Researcher: The target is a DnaA N-terminal domain-containing protein from Gemmatimonadota, and the binder is a nanobody.

Target: MTMIPTRWRTLVHDQLESAQRRAQQAERHLADDDGGRALQEAYPAVVAGATIRVWIESPPWQHVMTPEAMHRRVQENLPSLFAALAGMDVQQVLTSPWRTTDARKYVVEARGFIDATAELTAPWLAQK

Starting design: QVQLVESGGGLVQAGDSLRLSCAASGRTSSIYVMAWFRQAPGKEREFVAAIDIRYFITYYADSVRGRFTISKDNAKNTVNLRMNSLKSEDTAIYYCAAYEESGYFPEELEILYPYWGQGTQVTVSS

Backbone model:
């Protein structure tokens, strides 16, 4: 079991908390019939979650990874709906108007993905 | 090649909140990290917060953690620093900084940042 430095434990905790807050905001935007803003919250949450999963697989205080490898590993950790978006111009996706009915599927997947990611990190955050 | 312009500074009382904004222009497509630093009179410039805009990972100095929030507004192409529960020791000139090459970690080292704004004054009276 690899020891995780306190600074890295704090960083992971903060990113998860931020991602969870973004998922809540995305749900609020759906309730306000604003699918575009819902996506603007959900996408960053999912990408941060995928990045955390890469850190668990290859802890950055122990492994050197090229930017290209990091990008590839993050893409591989995206859940299916968001992985499909990754093949598109992300900036255009994030700034496009989204119907609430379309955005809802993404927000639901984001919430499940963030919850699962939090469970994966729990042993690390318990001072491992 | 990249220009950074800060705004939102001002005079506030302890306990107040303030939002700083940094607008980036020029050849920004390869900017990966944007950050805030601050310099109080007679002190060395210190790291405040950074955001990796590819992965939306945020970093905070211990002195501001829990009080400040850094975020990116994709619609406006700006990075914001929301500062809550301000203290007199937060008084400083706040600078926006950015770097375009993918130097990962540690984002707190100011030597990594080739692009800097001119700064915006934040003054917190007791």

How does it sit?

Modeller: All structures and binding effects here are computed, not measured. Numbering is sequential along each chain, not by an antibody scheme. The nanobody's CDR2 lies against the target's helices through Tyr55, Phe56 and Ile57, while its Thr58 hydrogen-bonds to target Gln15. Framework Arg65 forms a salt bridge with target Asp14, and CDR3's Phe105 rests against target Arg7 and Trp8.

Researcher: Take valine in place of Tyr55 and tyrosine in place of Phe56. The first covers target Val47, Thr51, Met70 and Val74, the second Tyr43, Pro44 and Val47. Is this variant a stronger binder?

Modeller: No, it is predicted to be far weaker, with no reliable pose. Valine may be too short, or the added hydroxyl may be awkward to bury.

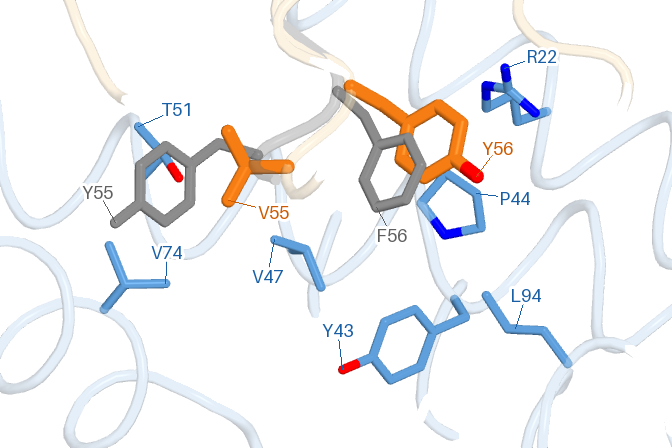
Valine at 55 and tyrosine at 56 overlaid near target Tyr43, Val47 and Val74, with old side chains gray, new ones orange and target residues blue. Only one of the repeated predictions is pictured each time, with dashes for its possible hydrogen bonds; the text goes by what most predictions agree on, which may be fewer bonds.

Researcher: Consider threonine in place of Ile57, glycine in place of Ser102 and phenylalanine in place of Tyr104. Ile57 nestles among target Gln15, Ala48, Thr51 and Trp55; the others graze Pro67 and Trp8 respectively. I only have budget for improvements. Does this qualify?

Modeller: It doesn't; predicted binding drops sharply and the placement is uncertain. Losing isoleucine's nonpolar bulk is one plausible cause.

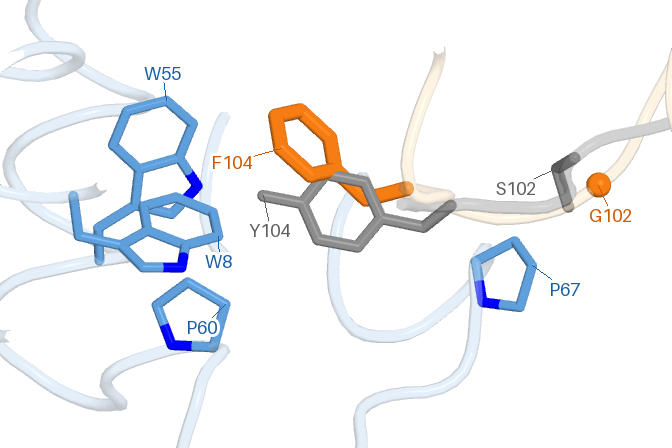
Glycine at 102 and phenylalanine at 104 overlaid near target Trp8 and Pro67.

Researcher: Characterise tyrosine in place of Phe105, which lies on target Arg7 and Trp8, with asparagine in place of Glu108, which brushes Arg7.

Modeller: Very unfavourable in the prediction, with no settled pose. The hydroxyl may fit poorly, or the negative charge near Arg7 may be missed.

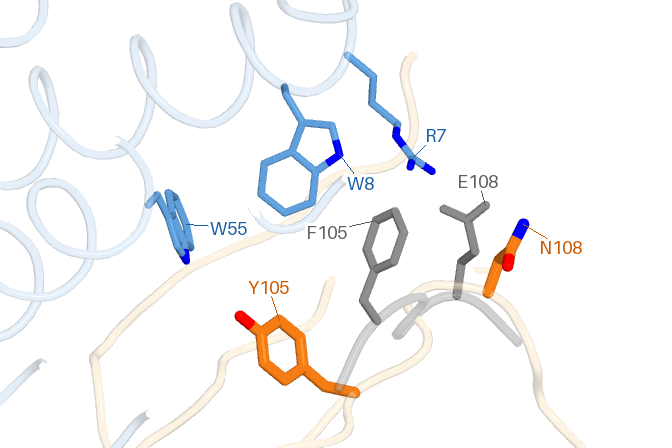
Tyrosine at 105 and asparagine at 108 overlaid near target Arg7 and Trp8.

Researcher: Is binding stronger with tryptophan in place of Ile57, beside target Ala48 and Trp55, and phenylalanine in place of Tyr104, at the edge of Trp8?

Modeller: No, it is modelled as much weaker, and no dependable complex emerges. Tryptophan may overfill the space isoleucine occupies.

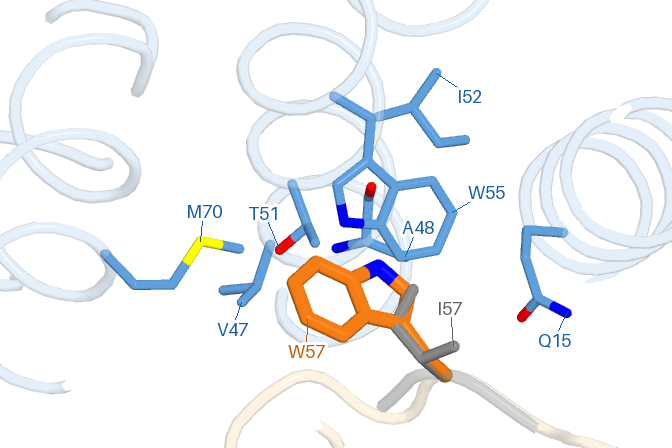
Tryptophan at 57 overlaid near target Gln15, Ala48, Thr51 and Trp55.

Researcher: Does histidine in place of Tyr55, with proline in place of Ile57, earn my budget? Both old residues touch target Thr51.

Modeller: It doesn't; expected binding falls steeply and the pose is unresolved. Histidine is more polar, and proline restricts the backbone and removes an amide hydrogen, so either could disturb CDR2.

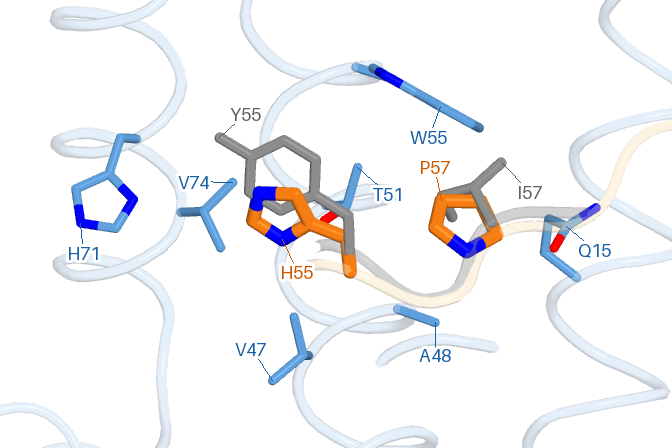
Histidine at 55 and proline at 57 overlaid near target Val47, Thr51 and Trp55.

Researcher: What is the effect of asparagine in place of Ile57, against target Ala48 and Trp55, plus tryptophan in place of Tyr104, which skims Trp8?

Modeller: Strongly unfavourable for predicted binding, without a credible pose. Asparagine is close to isoleucine in size but polar, which probably suits this site badly, though the tryptophan could contribute.

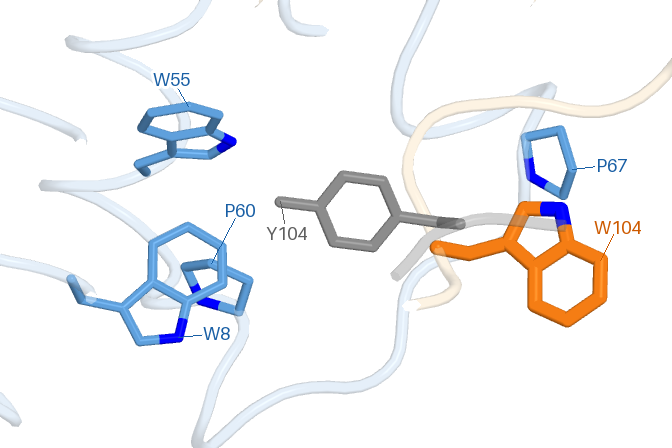
Tryptophan at 104 overlaid near target Trp8, Trp55 and Pro67.

Researcher: Take threonine in place of Tyr55, over target Met70 and Val74, and aspartate in place of Tyr104, near Trp8. Stronger?

Modeller: No, far weaker by prediction, and the binder cannot be placed reliably. Both substitutions put small polar groups beside nonpolar surface, which may explain it.

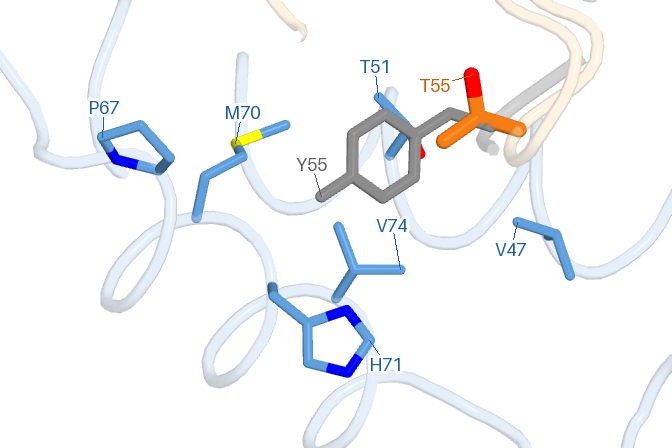
Threonine at 55 overlaid near target Val47, Met70 and Val74.

Researcher: Does lysine in place of Tyr55, with threonine in place of Ile57, qualify? The originals span target Val47, Ala48, Thr51 and Met70, among others.

Modeller: It doesn't; computed binding goes far down, with no trustworthy pose. Burying lysine's charge would be costly, and threonine offers less nonpolar surface.

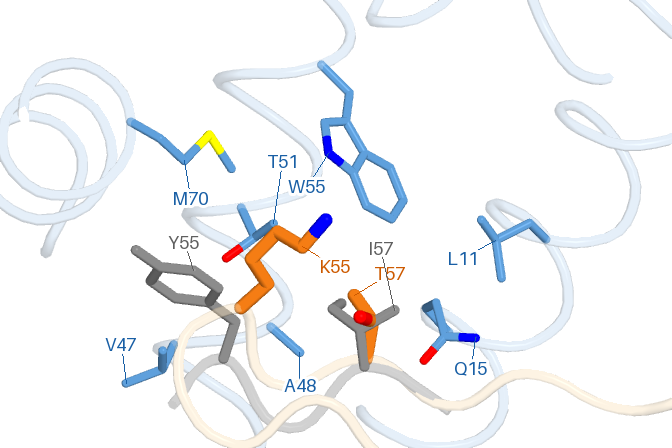
Lysine at 55 and threonine at 57 overlaid near target Val47, Thr51 and Trp55.

Researcher: Characterise tryptophan in place of Phe56, asparagine in place of Tyr59 and histidine in place of Phe105. They currently meet the target around Pro44, Leu11 and Trp8 respectively.

Modeller: Predicted binding suffers badly, and the pose is uncertain. Three packing residues change size or polarity together, so none can be singled out.

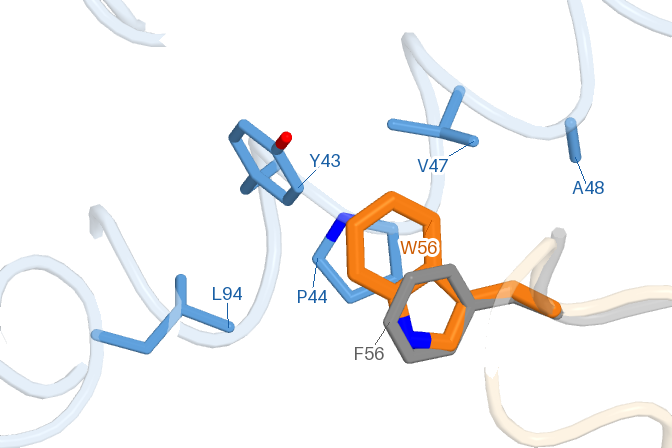
Tryptophan at 56 overlaid near target Tyr43, Pro44 and Val47.

Researcher: Is it stronger with methionine in place of Phe105, on target Arg7 and Trp8, and tryptophan in place of Glu108, just reaching Arg7?

Modeller: No, it is predicted to be weaker and lacks a firm pose. Methionine's flexibility or the loss of an acid near Arg7 could be responsible.

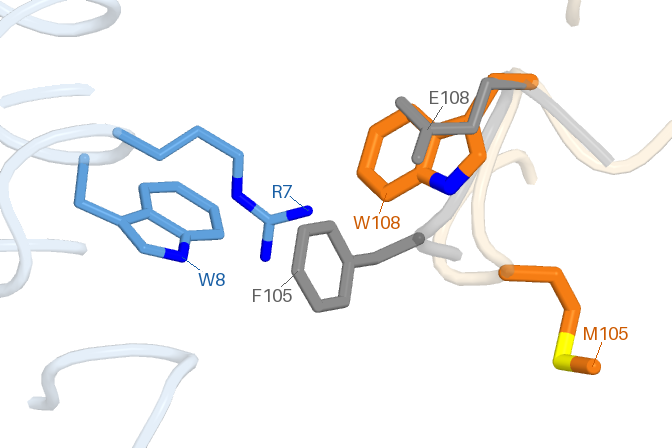
Methionine at 105 and tryptophan at 108 overlaid near target Arg7 and Trp8.

Researcher: Consider leucine in place of Tyr55, leucine in place of Phe105 and aspartate in place of Glu108. The old residues touch the target's Val47 and Val74 patch, Arg7 and Trp8, and the fringe of Arg7, respectively. Does this qualify?

Modeller: It qualifies; predicted binding goes up, and this variant replaces the starting design as the incumbent. Leu55 keeps only target Val74, Leu105 keeps Trp8, and Asp108 still grazes Arg7. Nonpolar character and charge are preserved, which may be why the substitutions are tolerated, but the reduced contacts don't explain the gain.

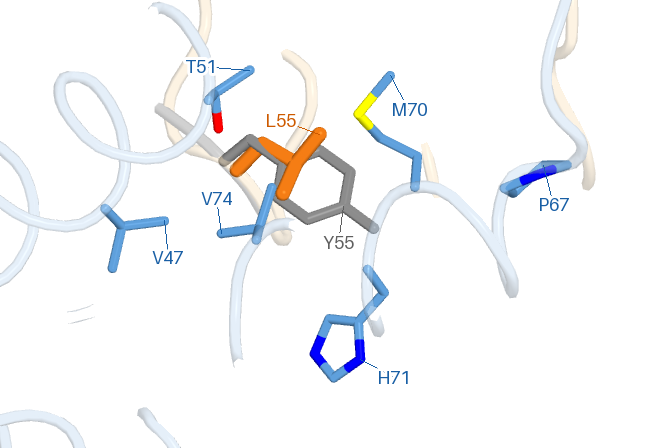
Leucine at 55 near target Val47, Met70 and Val74.

Researcher: Characterise glutamate in place of Ser102, which grazes target Pro67, with phenylalanine in place of Leu105, on Trp8.

Modeller: Unfavourable: modelled binding suffers. Glu102 leans on Pro67, Phe105 keeps Trp8, and the binder's Leu55 regains Val47. Despite the extra contact, a charge against proline's nonpolar ring may be costly.

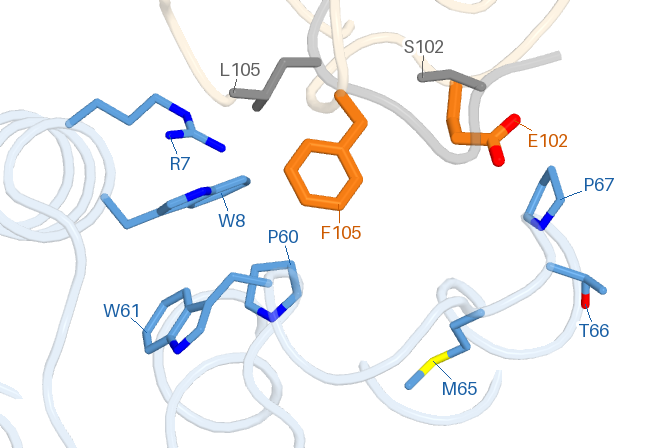
Glutamate at 102 and phenylalanine at 105 near target Arg7, Trp8 and Pro67.

Researcher: Take valine in place of Phe56, serine in place of Thr58 and glutamate in place of Asp108. Phe56 covers target Tyr43, Pro44 and Val47, Thr58 has a backbone hydrogen bond to Gln15, and Asp108 brushes Arg7. Stronger?

Modeller: No, it is expected to be far weaker, with no convincing pose. The other two substitutions are conservative, so losing the ring at 56 is the likeliest cause.

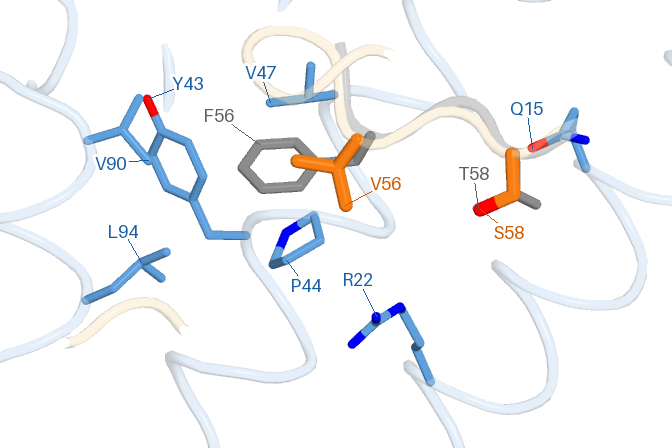
Valine at 56 and serine at 58 overlaid near target Gln15, Tyr43 and Val47.

Researcher: Do phenylalanine in place of Tyr99 and glutamate in place of Tyr113 qualify? Neither CDR3 tyrosine touches the target consistently.

Modeller: They do; predicted binding rises, and both join the incumbent. Neither new residue makes steady contact, and the binder's Tyr59 loses target Leu11. The contacts don't account for this, though CDR3's shape might be affected.

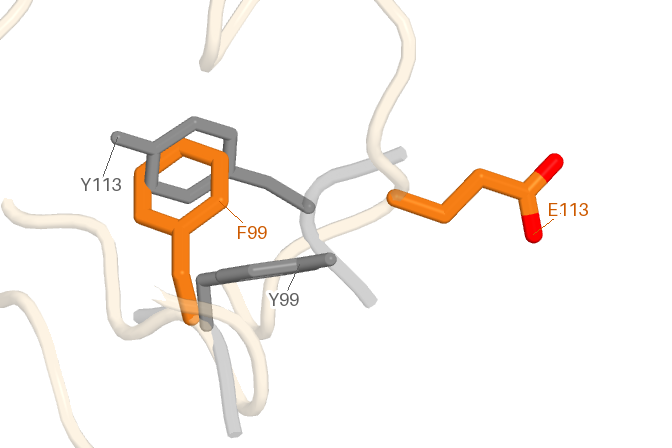
Phenylalanine at 99 and glutamate at 113, with no target residue close enough to draw.

Researcher: Characterise isoleucine in place of Ser102, bordering target Pro67, and isoleucine in place of Leu105, on Trp8.

Modeller: Unfavourable: computed binding declines. Ile102 meets Pro67 and the binder's Arg54 gains target His71, but Ile105 has no steady contact. Branching next to the backbone may keep it from reaching Trp8.

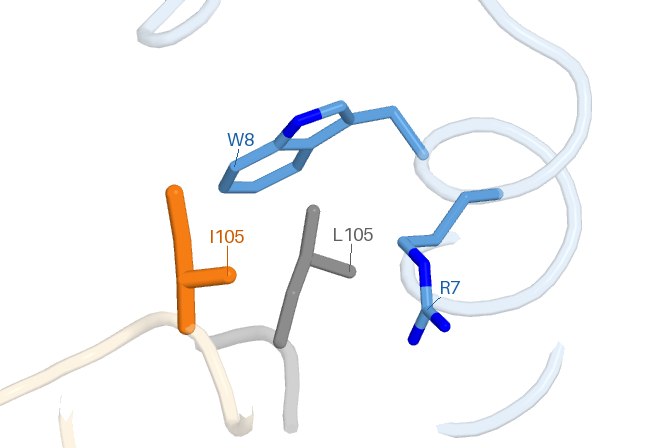
Isoleucine at 105 near target Arg7 and Trp8.

Researcher: Consider leucine in place of Tyr32 and phenylalanine in place of Leu105. Tyr32, in CDR1, rests on target Pro67 and hydrogen-bonds to Glu68; Leu105 touches Trp8. Stronger?

Modeller: Yes, stronger in the prediction, and both substitutions are kept. Leu32 retains Pro67 without the Glu68 bond, and Phe105 spans target Arg7, Trp8 and Leu11. The binder's Arg54 gains His71 and a hydrogen bond to Pro67's backbone, its Tyr104 gains Leu11, and its Arg65 loses Thr10. The loops may seat better, but phenylalanine at 105 also appears in a weaker variant with Glu102, so it cannot take the credit alone.

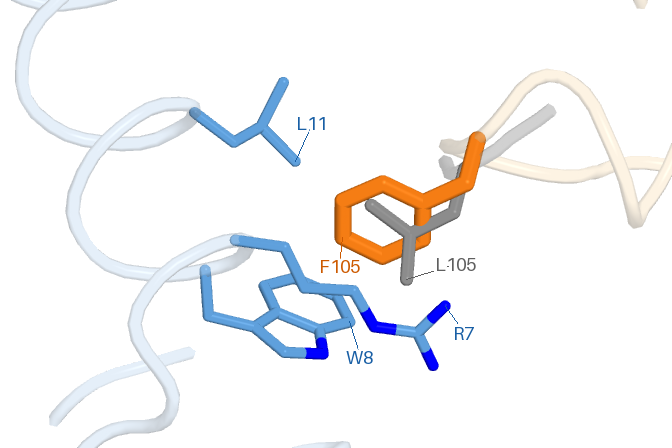
Phenylalanine at 105 near target Arg7, Trp8 and Leu11.

Researcher: Which design is best overall?

Modeller: That one. It differs from the start by Leu32, Leu55, Phe99, Asp108 and Glu113, and is predicted to bind far better, with a confidently modelled interface.

Final design: QVQLVESGGGLVQAGDSLRLSCAASGRTSSILVMAWFRQAPGKEREFVAAIDIRLFITYYADSVRGRFTISKDNAKNTVNLRMNSLKSEDTAIYYCAAFEESGYFPEDLEILEPYWGQGTQVTVSS

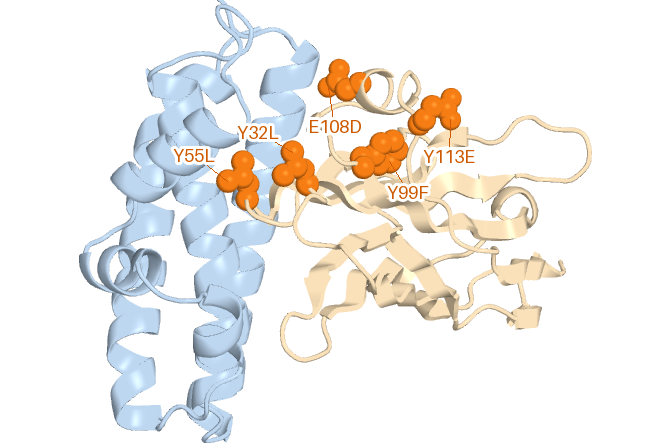
The final complex, target pale blue and binder pale orange, with side chains changed from the start as orange spheres.

Researcher: What does this target want from a binder?

Modeller: The predictions favour a nonpolar CDR2 core: Leu55 on target Val74, Phe56 across Tyr43, Pro44 and Val47, and Ile57 among Gln15, Ala48, Thr51 and Trp55. They also favour aromatic Tyr104 and Phe105 over target Trp8 and Leu11, though leucine is tolerated at 105, and Leu32 against Pro67.

Around these, the binder's Arg65 and Glu107 form salt bridges with target Asp14 and Arg7, while its Arg54, Thr58 and Asn74 hydrogen-bond to Pro67, Gln15 and Gln91 respectively.

The predictions argue against replacing Phe56, Ile57, Ser102 or Tyr104, against short, polar or charged residues at 55, and against polar rings, methionine or isoleucine at 105. Every variant combines substitutions, so these single-position preferences remain inferences.